Interviewer: What is the target, and where is its site?

Designer: It is a sortase, a bacterial transpeptidase. The site spans several strands, with neighbouring loops and helical segments.

Interviewer: The target sequence is: MPARLSVSSVGIDGEQVVAMGTNAQGQIYPPPRTTMWYDKSAQLGTDGRTVIAGHVTYDGPDEFYDLDQVGVGAPINITCTDGRRLTYTVTNKRSELKTKVTTDQQVWGGSSSPVLVLITCDKNSPVVGQHHLNNYLVWATPA

The starting minibinder, 71 residues long, is: GKYNSENDVLIWPEFLQQYKESPYKGKLYKMIEKLEKIQENGEEFTEEIEEEYEEMYDLMKEYFEKNYKYQ

Here is the predicted structure of the unmutated complex.
């Protein structure tokens, strides 16, 4: 299971990862100042899509505030609870409407190889009814 | 501390299966199409669109709470 996450090129360094399901409203919504592995997504390093989410802000900048600045090719490092270390390379990134993310098979679909998906809000997307319209998504594959 | 809009919902992944069986899937798809067109065209989000989005958001939340058991 993942324990610590680094995207050092954008200042995300050794941030806590907790395994969580959805809240009572069916939302992926981690506690402030941490990230969450969505525990109904693939186990880290197995075939499938492993989803890790974090806030862009929560009473100020949160762990994924600068995730949107990551470059394709940048490393992502994960230390597991058992001490294993895994390295991923960013392959794609985009902003996407939250309502469209809900059905996006590139996030929730199967995969014949391991894929890491990092999700936050897009702090540069419009705010409508107290919600940012978009998520910001980062895909990565094993280095 | 103060709670603001930046603390909002990330996504509803478990809604995917229930969404396909929901009477609201058509409403969701129509809302997605509207939001995409507004963003693609660089248009402003009107008060009417904001209200329609919030109504859909509340319907999805209420539907999930009534029809899905958190495990």
């Amino acid at each position: 299971m993942p324990a610590r996450l680094s995207v050092s090129s954008v200042g995300i360094d050794g941030e806590q990862v907790v395994a969580m399901g959805t809240n009572a409203q069916g939302q992926i919504y981690p506690p402030p100042r941490t990230t969450m592995w969505y525990d109904k997504s693939a186990q880290l390093g197995t075939d499938g899509r492993t989803v890790i989410a974090g806030h862009v802000t929560y009473d100020g900048p949160d762990e994924f505030y600068d995730l949107d600045q990551v470059g394709v090719g940048a490393p992502i490092n994960i230390t597991c609870t058992d001490g294993r270390r895994l390295t991923y390379t960013v392959t794609n990134k985009r902003s996407e409407l939250k309502t469209k993310v809900t059905t996006d098979q590139q996030v929730w679909g199967g995969s014949s190889s391991p894929v890491l998906v990092l999700i936050t809000c897009d702090k540069n997307s419009p705010v409508v009814g107290q919600h940012h319209l978009n998520n910001y998504l980062v895909w990565a594959t094993p280095a | 501390g103060k709670y603001n809009s930046e603390n909002d919902v990330l996504i509803w992944p478990e809604f995917l299966q229930q969404y396909k069986e929901s009477p609201y899937k058509g409403k969701l798809y129509k809302m997605i199409e509207k939001l995409e067109k507004i963003q693609e065209n660089g248009e402003e989000f009107t008060e009417e669109i904001e209200e329609e989005y919030e109504e859909m958001y509340d319907l999805m939340k209420e539907y999930f709470e009534k029809n899905y058991k958190y495990q």

Designer: All structures and binding outcomes here are computer predictions, not measurements. Each candidate is compared with the parent sequence, the best design so far.

Interviewer: Claim: Ser5Asp+Trp12Leu makes a better binder. Agree or disagree?

Designer: Disagree; predicted binding is about equal. Both substitutions lie in a binder loop, but neither design docks convincingly, so there are no contacts to interpret. The start remains the parent.

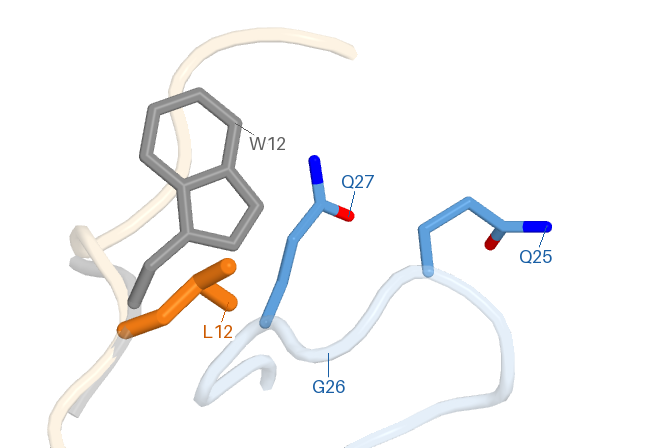
Trp12Leu near target Gln25, Gly26 and Gln27, with the old side chain gray, the new orange and target residues blue. Each close-up shows one of several predicted models, with close polar atoms joined by dashes; some don't hold up in repeat predictions, and the text doesn't count them.

Interviewer: Does Lys2Tyr+Asp8Trp bind more tightly or more loosely?

Designer: Neither; it is predicted to bind about as well. These loop substitutions leave the binder's placement uncertain and are dropped.

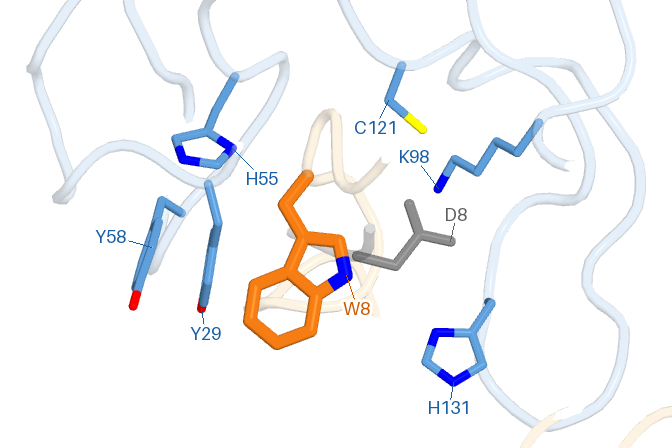
Asp8Trp near target Tyr29, His55 and Lys98, with the parent overlaid on the candidate's pose.

Interviewer: Does Gly1Asp+Ser5Asn+Leu10Ala+Phe45Arg hurt binding?

Designer: Yes, it hurts predicted binding. The binder's loops lose two large hydrophobic side chains, but without a reliable complex the cause is unclear. The parent stays.

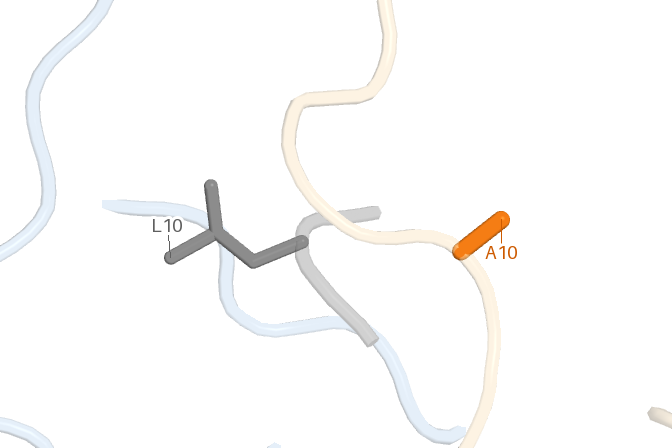
Leu10Ala, with the parent overlaid on the candidate's pose and no target residue nearby.

Interviewer: Briefly: Pro13Trp+Ile32Tyr+Phe45Met+Tyr57Ser and binding?

Designer: They impair it, in the prediction. The substitutions span loops and the second and third helices, and no dependable contacts explain the decline. None is kept.

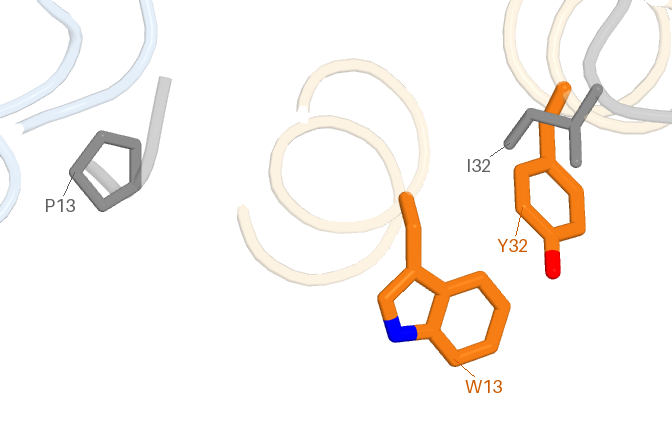
Pro13Trp+Ile32Tyr, with the parent overlaid on the candidate's pose and no target residue nearby.

Interviewer: Consider Leu10Val+Pro13Met. Does it raise, lower or preserve binding?

Designer: It raises predicted binding, and the binder now has a defined placement. In its loop, Val10 nestles against target Pro30, His55, Ile119 and Thr120, while its backbone hydrogen-bonds to Ile28 and Asn135. Binder Met13 meets target Thr22, Ile28, Tyr38 and Trp108. Compact valine and flexible methionine plausibly suit these largely hydrophobic patches, though neither earns credit alone. This becomes the parent sequence.

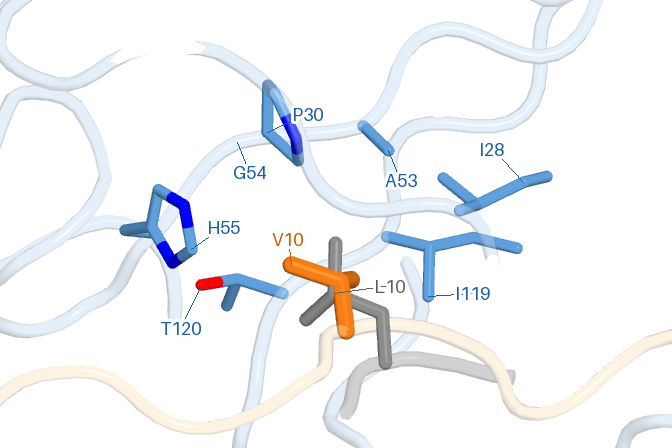
Leu10Val among target Ile28, Pro30, His55, Ile119 and Thr120.

Interviewer: Claim: Phe15Tyr+Tyr53Ile beats that parent. Agree or disagree?

Designer: Disagree; it is predicted to bind worse. In the parent's helices, Phe15 rests on target Gln27, and Tyr53 on target Val128 and Leu133. Adding a hydroxyl to one ring and removing the other ring may disturb that fit. Placement becomes uncertain, and the parent stands.

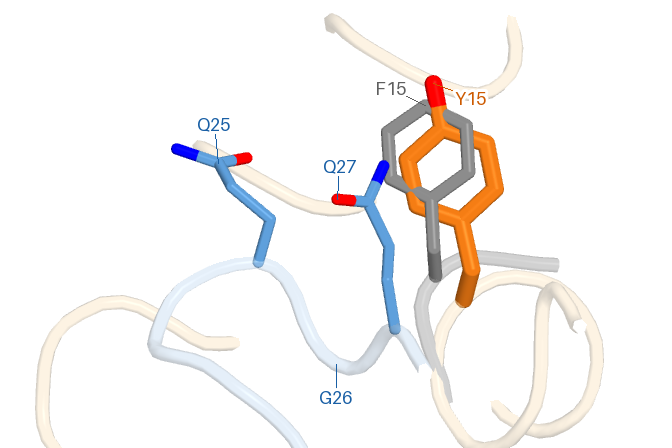
Phe15Tyr beside target Gln25, Gly26 and Gln27.

Interviewer: Is binding tighter or looser with Ile11Val+Leu16Ile+Phe64Tyr+Lys69Leu?

Designer: Tighter, as modelled. Loop residue Val11 retains target Ile28, Trp108 and Ile119, and first-helix Ile16 retains target Thr99 and Thr102. In the third helix, Tyr64 adds a hydrogen bond to the backbone of target Gly26, while position 69 still makes no lasting contact. Binder Ile32 and Gln39 gain contacts as Ser5 loses some. The contributions cannot be separated, and all four substitutions carry forward.

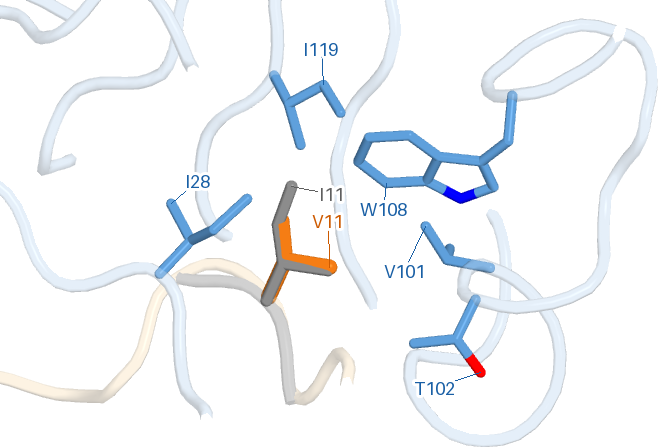
Ile11Val near target Ile28, Trp108 and Ile119.

Interviewer: Does Ser5Pro+Val9Ser hurt binding?

Designer: No, it is predicted to help. Binder Ser5 only grazes target Asp59, whereas Pro5 lies against target Tyr58 and may stiffen the loop. Binder Ser9 keeps valine's contacts with target Gln27, Tyr29 and Lys98. Both join the parent sequence.

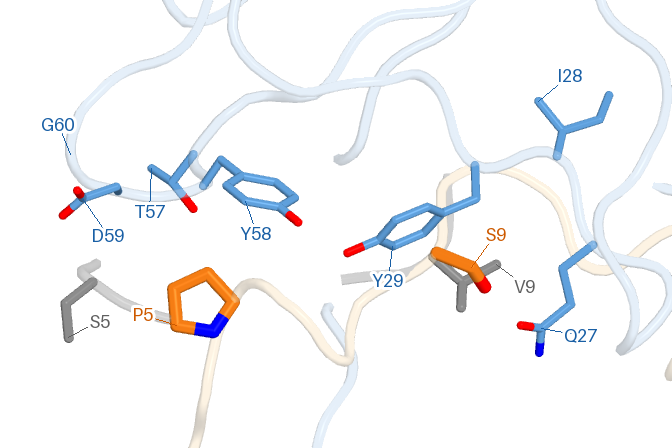
Ser5Pro+Val9Ser near target Gln27, Tyr29 and Tyr58.

Interviewer: Briefly: Asn7His+Asp8His+Phe15Asn+Glu54Arg and binding?

Designer: They severely impair predicted binding, leaving no credible docking. In the parent's loop, Asn7 hydrogen-bonds to target Gln130, and Asp8 forms a salt bridge with target Lys98. Histidine cannot supply that negative charge, a plausible cause, though the two helix substitutions could also matter. All are discarded.

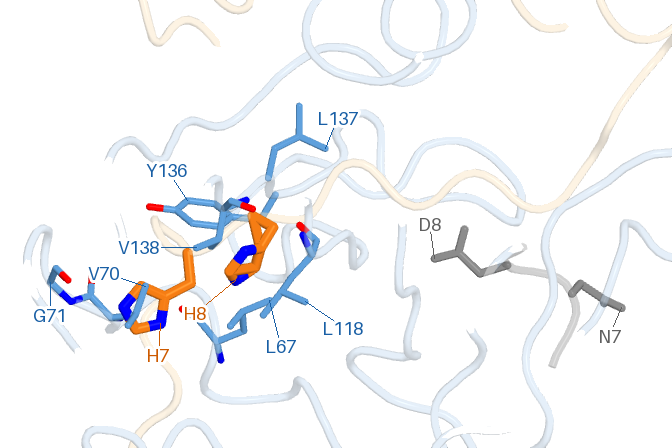
Asn7His+Asp8His overlaid on the parent's pose, with target Leu67, Val70 and Tyr136 drawn.

Interviewer: Consider Trp12Asp+Lys20Leu. Is binding raised, lowered or preserved?

Designer: Lowered sharply, by prediction. Binder Trp12 covers target Lys98, Thr99 and His131; the small aspartate instead hydrogen-bonds to target Gln27. In the first helix, leucine cannot replace Lys20's hydrogen bonds to target Thr99, Thr102 and Thr103. Either loss could be responsible, and the parent stays.

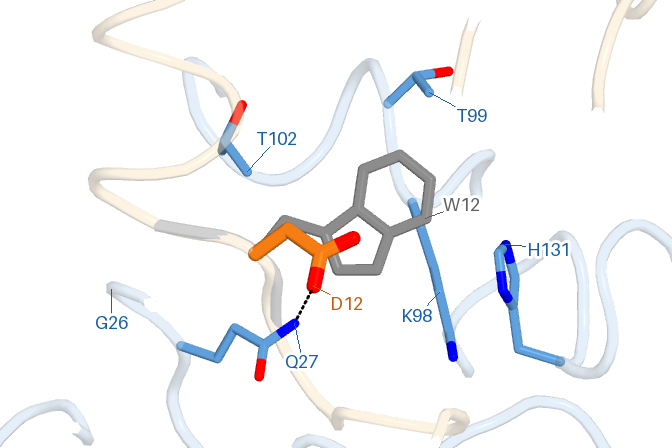
Trp12Asp with target Gln27, Lys98, Thr99 and His131.

Interviewer: Claim: Asp8Arg+Val10Tyr+Met13Ile+Glu54Tyr improves on the parent. Agree or disagree?

Designer: Disagree; predicted binding is far worse, with no reliable placement. Arginine would bring positive charge toward target Lys98, and tyrosine probably overfills the space around binder Val10. With four substitutions together, neither explanation is isolated. None is kept.

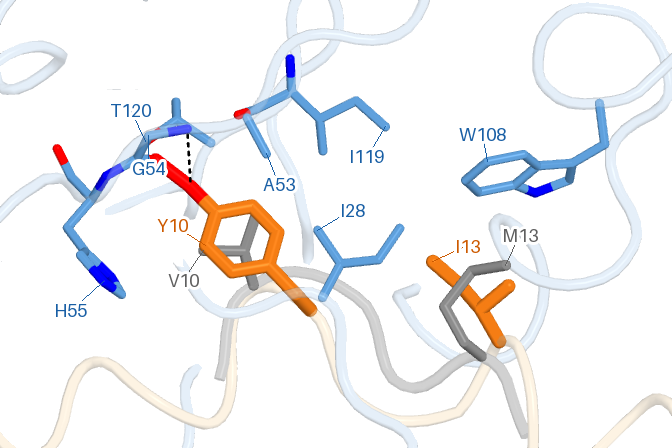
Val10Tyr+Met13Ile among target Ile28, His55, Trp108 and Ile119.

Interviewer: Does Ser9Thr+Met13Leu bind more tightly or more loosely?

Designer: Much more loosely, as computed. Binder Thr9 gains a hydrogen bond to target Gln27 but loses Tyr29. Binder Leu13 keeps methionine's partners except target Thr22. Extra branching may fit this loop poorly, but such modest contact changes hardly explain so large a drop. The parent stands.

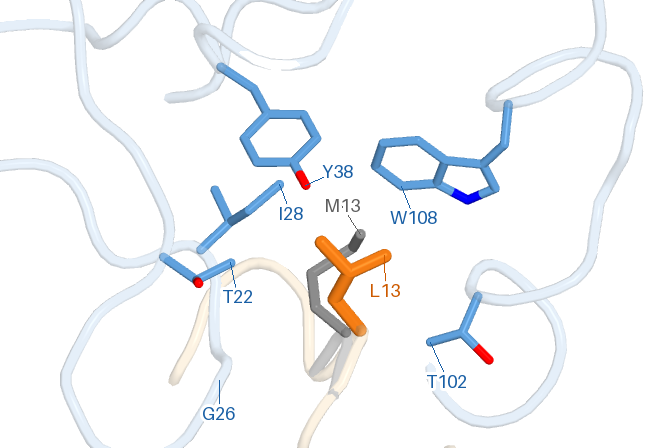
Met13Leu near target Thr22, Ile28, Tyr38 and Trp108.

Interviewer: Does Phe15Leu+Phe45Leu hurt binding?

Designer: No, it helps in the prediction. Binder Phe15 contacts target Gly26 and Gln27, and loop residue Phe45 contacts target Pro126 and Leu133; the leucines merely brush those areas. Meanwhile, binder Asp8 and Ser9 gain hydrogen bonds to target His131 and Gln27 respectively, although binder Lys20 loses one. Smaller side chains may let the binding loop settle better. Both carry forward.

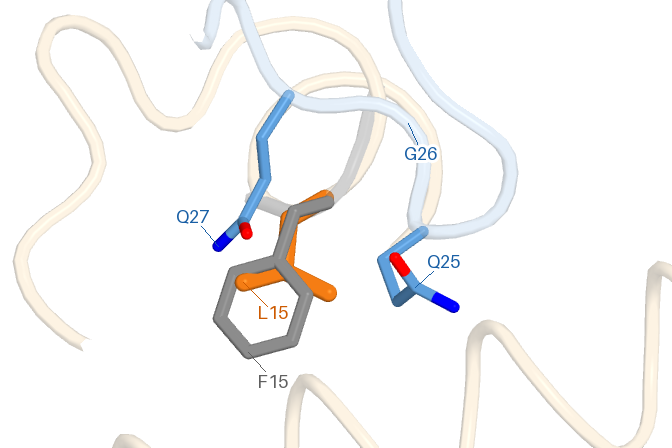
Phe15Leu beside target Gln25, Gly26 and Gln27.

Interviewer: Briefly: Asp8Leu+Glu14Ala and binding?

Designer: They greatly impair modelled binding, and docking becomes uncertain. Binder Asp8 pairs with target Lys98 and hydrogen-bonds to His131 and His132, while first-helix Glu14 hydrogen-bonds to target Thr22. Nonpolar side chains cannot make such bonds, which probably explains the decline. The parent stays.

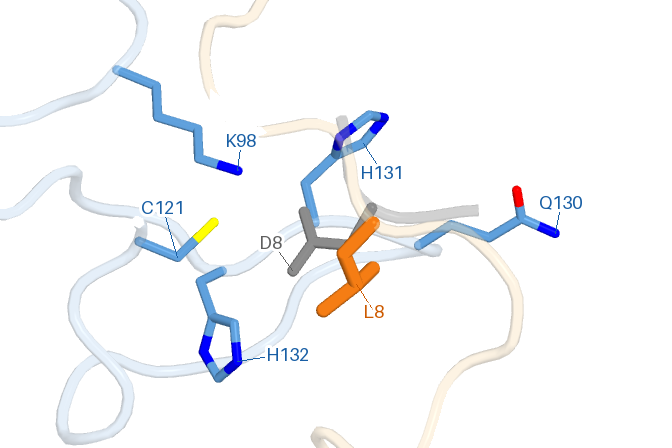
Asp8Leu near target Lys98, His131 and His132.

Interviewer: Consider Asn7Asp+Val10Leu. Does it raise, lower or preserve binding?

Designer: It lowers predicted binding. Binder Asp7 still touches target Gln130 but lacks asparagine's hydrogen bond. Binder Leu10 loses target Ala53, His55 and Ile119, along with the backbone pairing to Ile28, suggesting that leucine is too long to sit as valine does. Neither is retained.

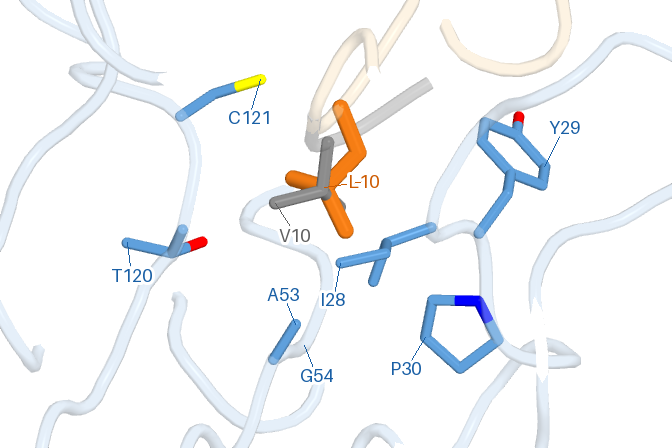
Val10Leu among target Ile28, Tyr29, Pro30 and Thr120.

Interviewer: Claim: Asn7Ile+Leu35His makes a better binder. Agree or disagree?

Designer: Disagree; it is expected to bind far worse, and has no trustworthy placement. Isoleucine lacks an amide to bond with target Gln130, and polar histidine in the second helix may poorly replace leucine against target Leu97 and Leu133. Both are dropped.

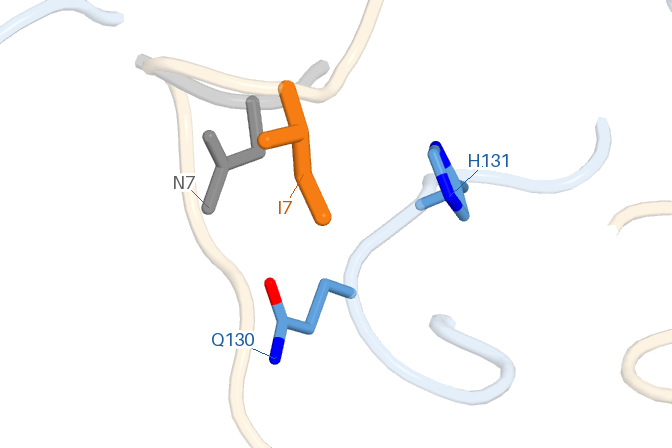
Asn7Ile beside target Gln130 and His131.

Interviewer: Which design is best overall?

Designer: The one carrying Ser5Pro+Val9Ser+Leu10Val+Ile11Val+Pro13Met+Phe15Leu+Leu16Ile+Phe45Leu+Phe64Tyr+Lys69Leu. It is predicted to bind far better than the start, with a confidently modelled interface.

Its sequence is: GKYNPENDSVVWMELIQQYKESPYKGKLYKMIEKLEKIQENGEELTEEIEEEYEEMYDLMKEYYEKNYLYQ

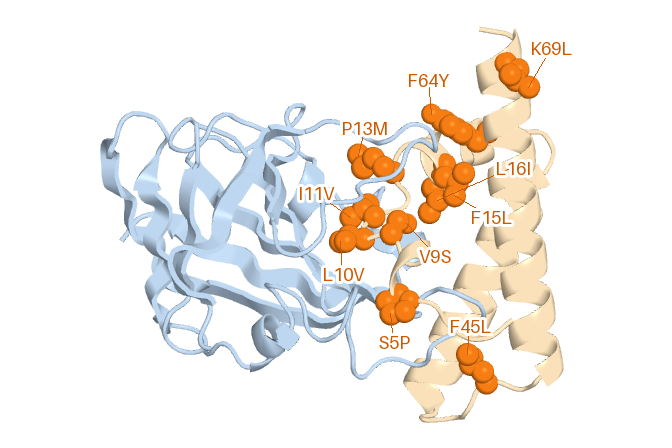
The whole final complex, with the target pale blue, the binder pale orange and side chains differing from the start as orange spheres.

Interviewer: What does this target want from a binder?

Designer: The predictions favor an interface centred on binder positions 7 to 14, though every substitution comes in a group, so individual preferences are inferred. They favor compact valines at 10 and 11, pairing their backbone with target Ile28, a broad aromatic at 12, and flexible methionine at 13 against target Tyr38 and Trp108. Polar side chains flank these: an amide at 7 for target Gln130, aspartate at 8 for target Lys98, His131 and His132, small serine at 9, and glutamate at 14 for target Thr22. From the helices, binder Leu35 and Tyr53 cover the target's hydrophobic Leu97, Val128 and Leu133, while leucines at 15 and 45 together fare better than phenylalanines.

Once the binder is docked, the predictions disfavor combinations that remove the negative charge at 8, enlarge 10, strip the ring from 12, put a branched side chain at 13 or replace the amide at 7.